# Nanobody substitutions at the interface with a YfiR family protein

The target was a YfiR family protein from Marinilabiliaceae, possibly a single domain of it.

Target sequence: MLQKQLLIFLLGLVSFGTAAQEENYISLYLFNFTRYIEWPEERRSGNFVIEVLGHTSVYEKLKEITAGKKVGNQPIIVRNYMSASEVQSPHIMFVGHWQSRQMPEVLEKLEGKSVLLVTEKEGMIEQGAVINFVIRGGKISFEYSKANAEKRNLSVSARLEQMGTSK

Starting nanobody, numbered sequentially along the chain: QVQLVESGGGVVQPGRSLRLSCAASGFTLSSNDMGWYRQAPGKQRELVASIDSILGFIYYADSVKGRFTISRDNSKNTMYLQMNSLKPEDTAVYYCAKIRFTYYYPSVDVWGQGTQVTVSS

Backbone model:
Amino acid sequence: MLQKQLLIFLLGLVSFGTAAQEENYISLYLFNFTRYIEWPEERRSGNFVIEVLGHTSVYEKLKEITAGKKVGNQPIIVRNYMSASEVQSPHIMFVGHWQSRQMPEVLEKLEGKSVLLVTEKEGMIEQGAVINFVIRGGKISFEYSKANAEKRNLSVSARLEQMGTSK
Amino acid sequence: QVQLVESGGGVVQPGRSLRLSCAASGFTLSSNDMGWYRQAPGKQRELVASIDSILGFIYYADSVKGRFTISRDNSKNTMYLQMNSLKPEDTAVYYCAKIRFTYYYPSVDVWGQGTQVTVSS
């Protein structure tokens, strides 16, 4: 009886807390967007840079899944920091939920740049994010703004439009 | 060797259904981006439906959305295309494909040989 209860608990623990799965899916989505978003030609040489503001576990998983991978001919580089003062010129900027208060500084630093700005807090599309993750009942989805993408000279594929909700 | 073998094509009347199968060998289907393309007489091949390897996202061309369903059975290493409410405009050679998506446009690593679907009134 106790061994069966331990197996049930162990299987439940292996089946996971919802937060760990959400972080894995966020990281997979961030990598997957590179297949469905087109950057302008001047952004297609050198490294493909993903910057993560906060959310260290997303950063660590993203490093793992992108290790040794490229977007086209561009090696993928992932950076993580806790302050928007460290924002540089990434191809993808992910702003973690708990760093959403720093969004004004992120927007200032990314003004006029061809960057896929990705967030995970309600209302961020209206502030200029191109993609915003929505998590409900353990299910992850995203909203996107084609208009915000176009303002940053990014093209959104029809395939991406079928994966998310237009805003 | 990597191979894709389609089956299930044929001649049917409008409004009927067909189910295409694509058996993959030499690679794991679920670890790769996969798709169904079609080529109507006098036209270029077009992507009809796809399923990506990262998150399993499914795409349908507008002309088939709501009528066609892509699926896979990983235990059989096989992909399917269920085609309902067929129209004469669906007449084409159908190809399954092992795809590589890029941010410019998809490219195809391996084509199947194709299976003819004819929808005649």

All structures and outcomes described here were predicted by a model, and none was measured in an experiment.

## CDR1 and CDR2 against the target's helices

The first trial changed aspartate 33 to glutamine in the binder's CDR1, and predicted affinity fell sharply. Asp33 had formed a salt bridge with Arg35, on a target helix, and the variant could not be placed confidently on the target. Glutamine can form hydrogen bonds but has no charge, so the lost pairing with arginine was a likely cause. The starting design remained the parent, the best design so far and the basis for the next trial.

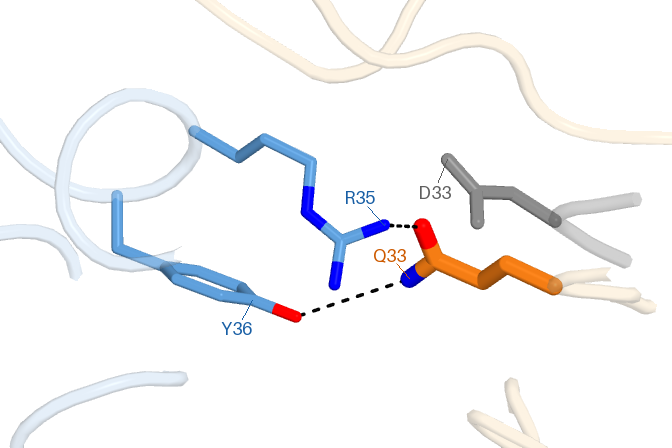
Aspartate 33 to glutamine near target Arg35 and Tyr36, with the old side chain in gray, the new one in orange and target residues in blue. The close-ups each come from a single predicted structure, whose polar contacts are dashed; a bond that most other predictions lack is treated as absent in the text.

Changing isoleucine 54 to valine, in CDR2, was predicted to be neutral. Ile54 had rested against target Leu28, Phe31, Asn32 and Arg35, whereas the shorter valine reached only Leu28 and Asn32. Binder Tyr103 also lost its hydrogen bond to target Gln74. A smaller branched hydrophobic residue apparently sufficed, but it offered no advantage and the parent kept isoleucine.

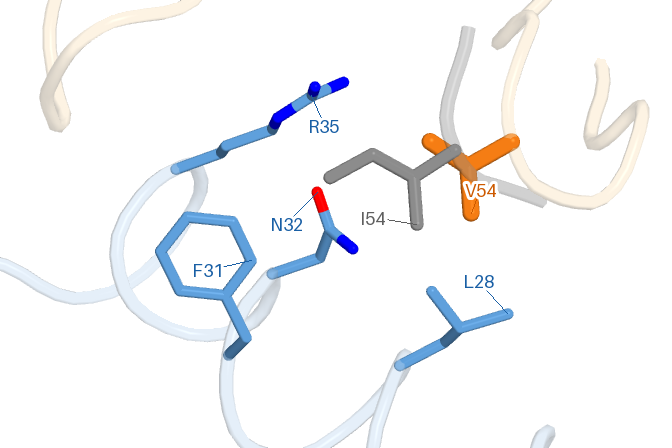
Isoleucine 54 to valine, with target Leu28, Phe31, Asn32 and Arg35.

The next trial combined aspartate 52 to serine with leucine 55 to phenylalanine in CDR2, and was predicted to be strongly deleterious. In the parent, Asp52 hydrogen-bonded to target Asn32 and Tyr36, while Leu55 lay against target Tyr25, Leu28, Tyr29 and Asn32. No reliable complex emerged for the variant. Serine may have been too short or phenylalanine too bulky, but their effects could not be separated.

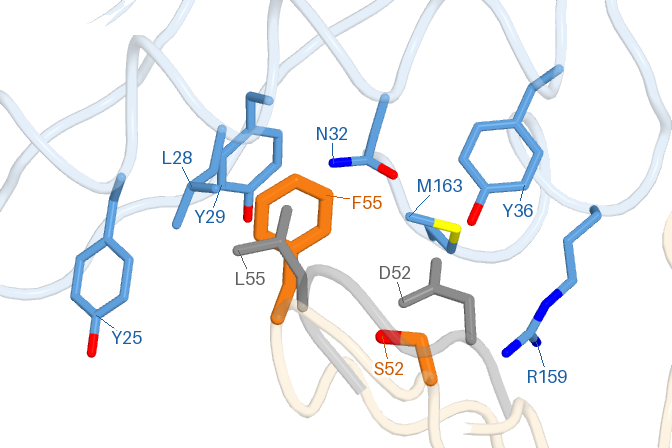
Aspartate 52 to serine and leucine 55 to phenylalanine, with target residues including Tyr25, Leu28, Tyr29, Asn32 and Tyr36.

With tyrosine 59 to isoleucine, also in CDR2, predicted affinity dropped steeply. The tyrosine had covered Ala158, Arg159 and Gln162 on another helical stretch of the target, and without it the binding orientation became uncertain. A flat ring can lie along long side chains such as arginine and glutamine, which a compact, branched isoleucine probably did less well.

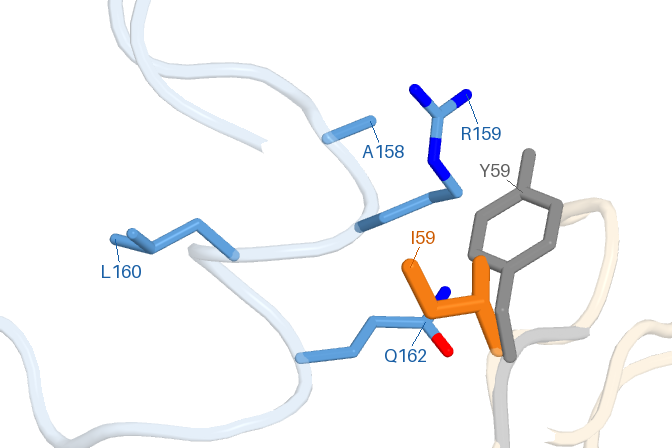
Tyrosine 59 to isoleucine, laid onto the parent's pose beside target Ala158, Arg159, Leu160 and Gln162.

Together, leucine 55 to isoleucine and phenylalanine 57 to valine lowered predicted affinity. These CDR2 residues had shared target Tyr29, with Phe57 also reaching target Met163, and the variant had no dependable placement. Both replacements were hydrophobic but branched close to the backbone, and valine was much smaller than the ring it replaced. Shape or reach therefore seemed to matter at one or both positions.

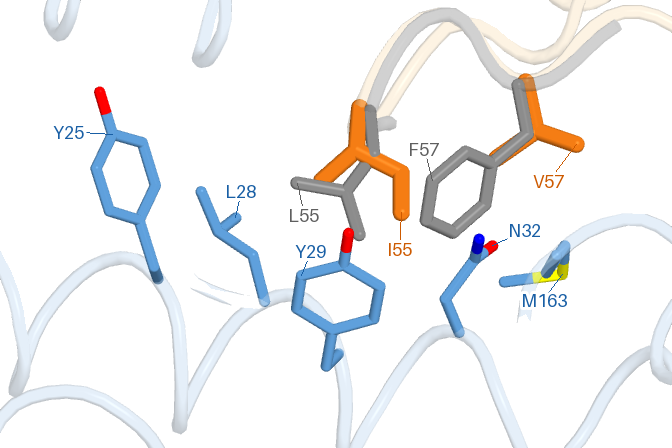
Leucine 55 to isoleucine and phenylalanine 57 to valine, with target Tyr25, Leu28, Tyr29, Asn32 and Met163.

The single substitution of phenylalanine 57 to methionine left predicted affinity about the same. Methionine met target Tyr29 and Met163 as the ring had done, suggesting that a long, flexible hydrophobic chain could stand in for an aromatic one here. The parent was unchanged.

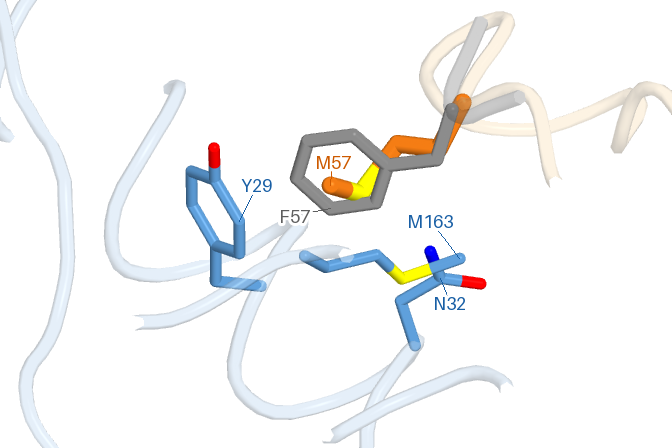
Phenylalanine 57 to methionine, with target Tyr29, Asn32 and Met163.

## CDR3 and the neighbouring loops

In CDR3, tyrosine 103 to glycine was predicted to be beneficial. The tyrosine had lain against target Glu38, Arg44 and Val71 and hydrogen-bonded to Gln74. Glycine gave up those side-chain contacts, but its backbone formed hydrogen bonds with the backbone of target Arg35 and with target Arg159. Its small size and flexibility probably let the loop settle differently against the target. This variant became the parent.

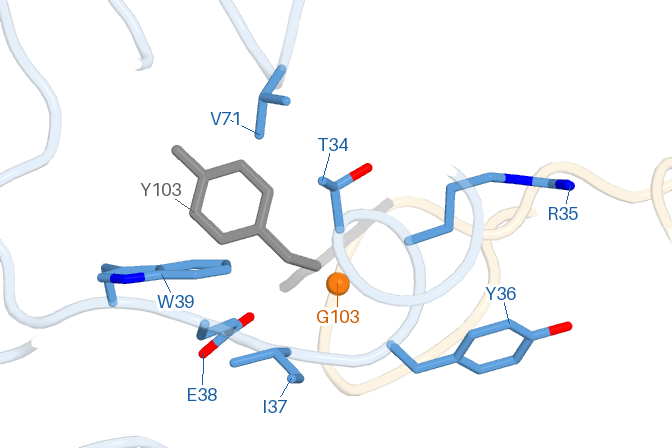
Tyrosine 103 to glycine, with the target stretch from Thr34 to Trp39 and Val71.

Pairing aspartate 33 to proline in CDR1 with proline 106 to valine in CDR3 brought a large fall in predicted affinity. The pair removed the acid that bridged to target Arg35 and the proline that leaned on target Arg159, and the model found no convincing arrangement of the complex. Loss of Asp33 would fit the first trial, although altered backbone geometry in either loop could have contributed.

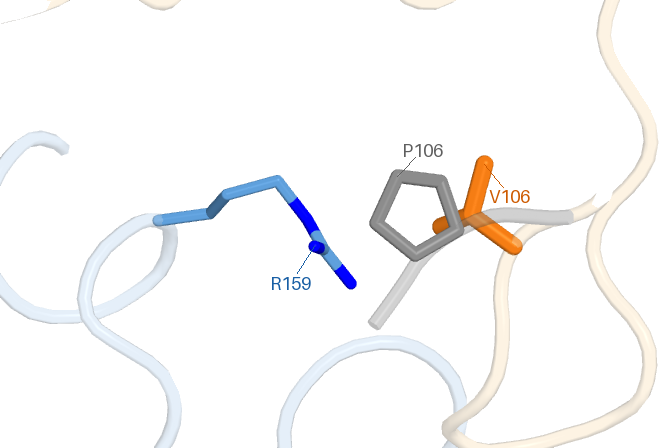
Proline 106 to valine, with target Arg159.

Changing phenylalanine 57 to proline in CDR2 was predicted to be highly deleterious. The ring had contacted target Tyr29 and Met163, and the variant could not be positioned reliably. Unlike the tolerated methionine, proline has little reach and restricts the backbone, so it may have both vacated this hydrophobic patch and distorted the loop.

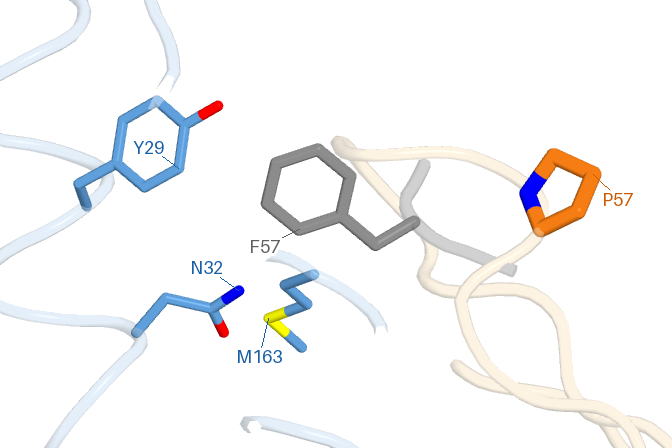
Phenylalanine 57 to proline, laid onto the parent's pose beside target Tyr29, Asn32 and Met163.

When the substitution was phenylalanine 101 to alanine, in CDR3, predicted affinity fell. Phe101 had pressed against target Arg35, Tyr36 and Arg159, while alanine only grazed Arg35. Elsewhere, binder Tyr104 lost a backbone hydrogen bond to target Arg159, and binder Tyr59 gained contact with target Ala158. A methyl group was presumably too small to cover the surface offered by the arginines and tyrosine.

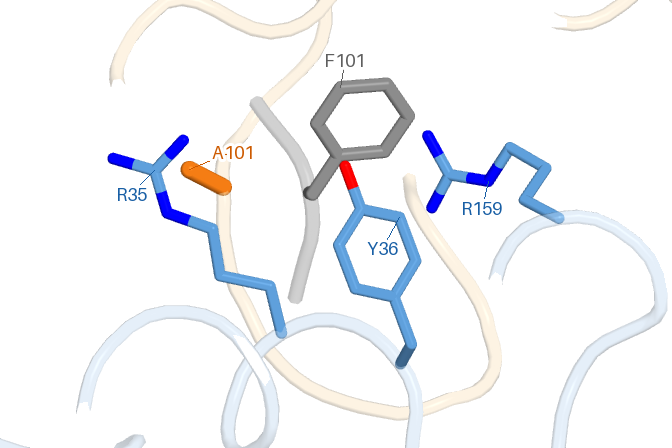
Phenylalanine 101 to alanine, with target Arg35, Tyr36 and Arg159.

Back in CDR2, leucine 55 to aspartate greatly reduced predicted affinity. Leucine had nestled among target Tyr25, Leu28, Tyr29 and Asn32, and no trustworthy binding mode remained without it. Burying a carboxylate against a largely hydrophobic patch strips away its water without supplying a countercharge, which was a plausible explanation.

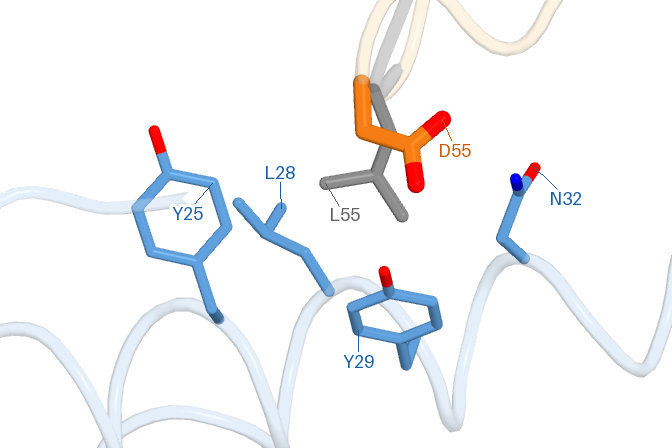
Leucine 55 to aspartate, laid onto the parent's pose beside target Tyr25, Leu28, Tyr29 and Asn32.

## Around target Arg159, Tyr29 and Arg35

A trial combining isoleucine 58 to proline in CDR2 with proline 106 to glutamate in CDR3 raised predicted affinity. Position 58 only brushed target Gln162, before and after. At position 106, simple packing against target Arg159 gave way to a salt bridge. Binder Ser50 also gained a hydrogen bond to that arginine, while binder Tyr59 and Tyr104 picked up contacts with target Ala158 and Trp39, respectively.

In exchange, binder Asp52 lost its hydrogen bonds to target Asn32 and Tyr36, and binder Gly103 lost its backbone bond to target Arg35. The new charge pair was the most evident chemical explanation, but neither substitution was tested alone. Both were carried into the new parent.

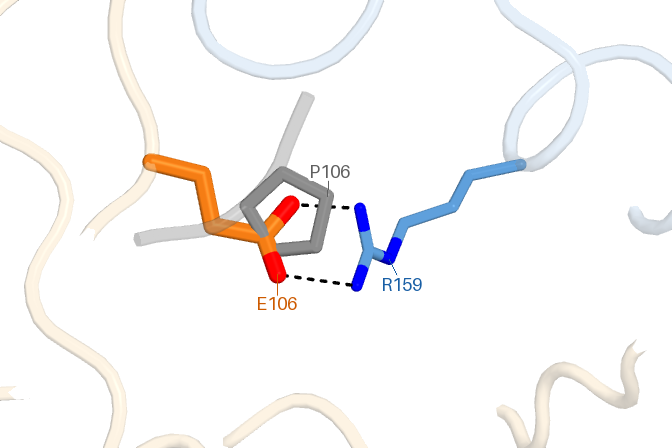
Proline 106 to glutamate, with target Arg159.

Leucine 55 to phenylalanine together with phenylalanine 57 to methionine, both in CDR2, was predicted to be deleterious. The binder shifted on the target. Phe55 kept contact with target Leu28, Tyr29 and Asn32 but not Tyr25, and Met57 kept target Met163 but not Tyr29. Binder Ile54 came away from target Leu28 and Phe31, and binder Ser50 lost its bond to target Arg159.

Binder Asp52 gained a salt bridge to target Arg35, a hydrogen bond to Tyr36 and contact with Met163, which evidently did not compensate. Since methionine alone had been neutral, the bulkier residue at 55 was the likelier cause, although that earlier test used a different parent.

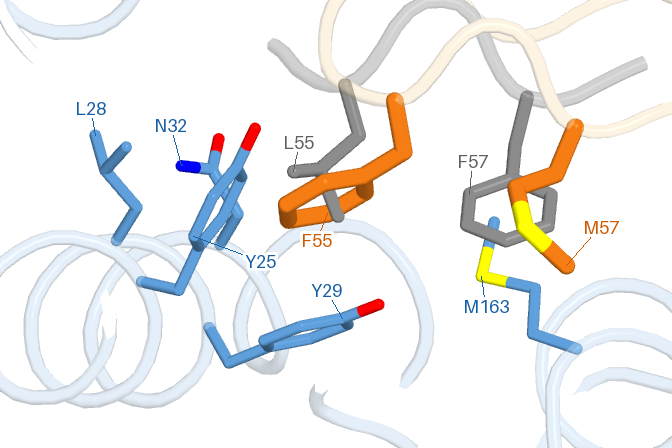
Leucine 55 to phenylalanine and phenylalanine 57 to methionine, with target Tyr25, Leu28, Tyr29, Asn32 and Met163.

With aspartate 33 to alanine in CDR1 and serine 53 to threonine in CDR2, predicted affinity fell far below the parent's. Asp33 had paired with target Arg35, which Ser53 only skimmed, and the variant's position on the target was unresolved. An effect of threonine could not be excluded, but glutamine, proline and alanine at 33 had now each accompanied a large predicted loss, pointing to a need for the charge.

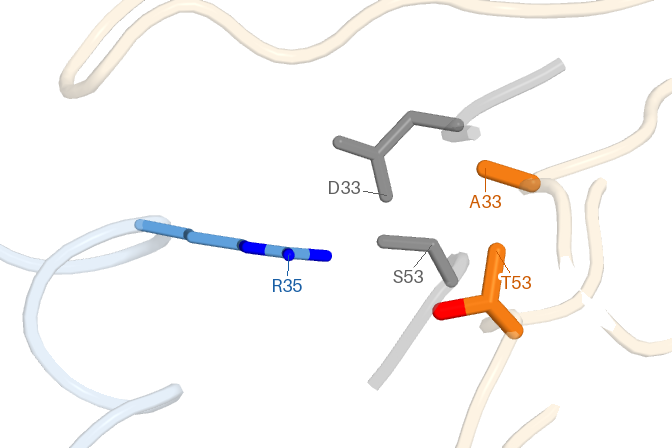
Aspartate 33 to alanine and serine 53 to threonine, with target Arg35.

## The middle of CDR3

Changing threonine 102 to glutamate was predicted to be strongly beneficial. Both side chains made only marginal contact with target Gly72, so their own contacts did not explain the result. The visible difference lay at binder Tyr104, which left target Trp39, Arg44 and Val71 for Tyr36, Ile37 and Ser157. Glutamate may have acted indirectly by favoring another arrangement of the loop. The variant became the parent.

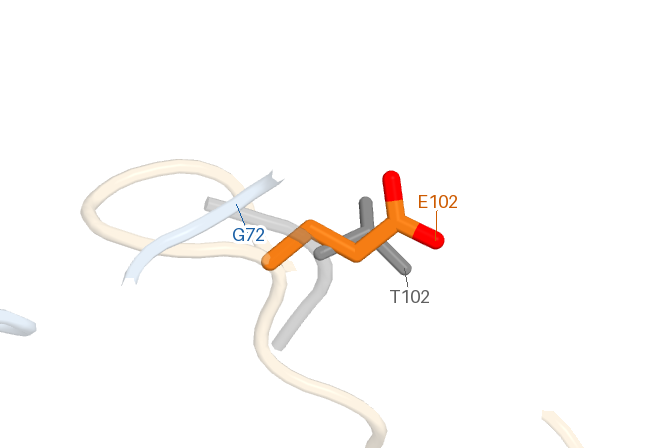
Threonine 102 to glutamate, with target Gly72.

At the adjacent position, glycine 103 to lysine lowered predicted affinity. In this parent, glycine lightly touched target Thr34, Arg35, Val71 and Gly72. Lysine hydrogen-bonded to the backbone of target Thr34 and Ile37 and lay against Val71 and Gly72, and binder Asp52 regained its bond to target Asn32.

However, binder Phe101 lost target Tyr36, and binder Tyr104 traded target Tyr36 and Ile37 for packing and a hydrogen bond with Arg44. Like tyrosine before it, lysine made contacts of its own yet fared worse than glycine, perhaps because a large side chain here displaced the rest of the loop. The parent kept glycine.

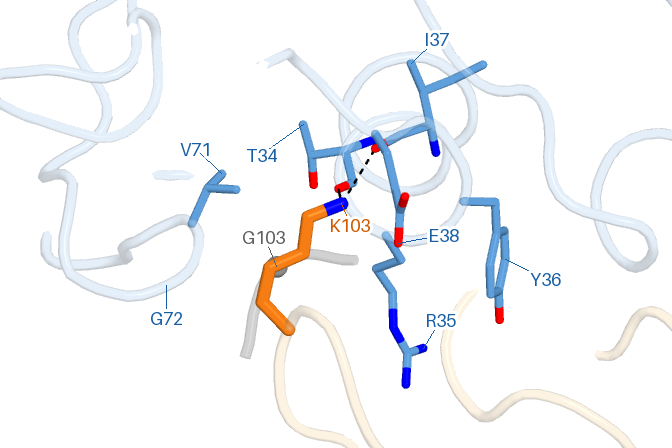
Glycine 103 to lysine, with the target stretch from Thr34 to Glu38, Val71 and Gly72.

## The interface as a whole

The best design overall carried isoleucine 58 to proline, threonine 102 to glutamate, tyrosine 103 to glycine and proline 106 to glutamate. Its predicted affinity was far above that of the starting design, and its interface was modelled with confidence.

Final nanobody: QVQLVESGGGVVQPGRSLRLSCAASGFTLSSNDMGWYRQAPGKQRELVASIDSILGFPYYADSVKGRFTISRDNSKNTMYLQMNSLKPEDTAVYYCAKIRFEGYYESVDVWGQGTQVTVSS

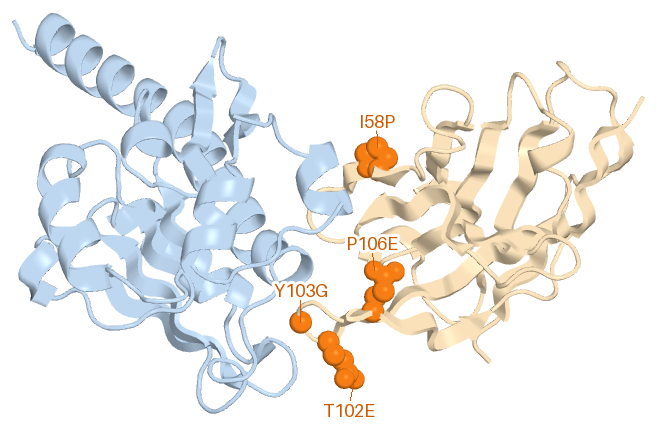
The final complex, with the target in pale blue, the binder in pale orange and side chains that differ from the start as orange spheres.

The predictions favored acidic partners for the target's helical arginines: binder Asp33 for Arg35, and binder Glu106, joined by Ser50, for Arg159. The evidence was firmer for Asp33, since Glu106 arrived together with Pro58.

Along the target helix from Tyr25 to Arg35, they favored hydrophobic CDR2 side chains of suitable shape: isoleucine or valine at 54, leucine at 55, and phenylalanine at 57, where methionine was tolerated alongside Leu55. Aromatic rings were preferred at binder position 59, against target Ala158, Arg159 and Gln162, and at 101, against target Arg35 and Tyr36. The backbone of binder framework residue Tyr60 added a hydrogen bond to target Gln162.

In CDR3, the predictions favored glutamate at 102 and glycine at 103, apparently for their effect on the loop. In that setting, binder Tyr104 lay on target Tyr36, Ile37, Glu38 and Ser157, and binder Tyr105 hydrogen-bonded to target Glu38 and Arg44, although neither of these binder residues was varied. The changes to avoid in the binder, by these predictions, were removing the charge at 33, placing an acid or probably a bulky ring at 55, introducing proline at 57, replacing the rings at 59 or 101 with smaller aliphatic groups, and putting a large side chain at 103.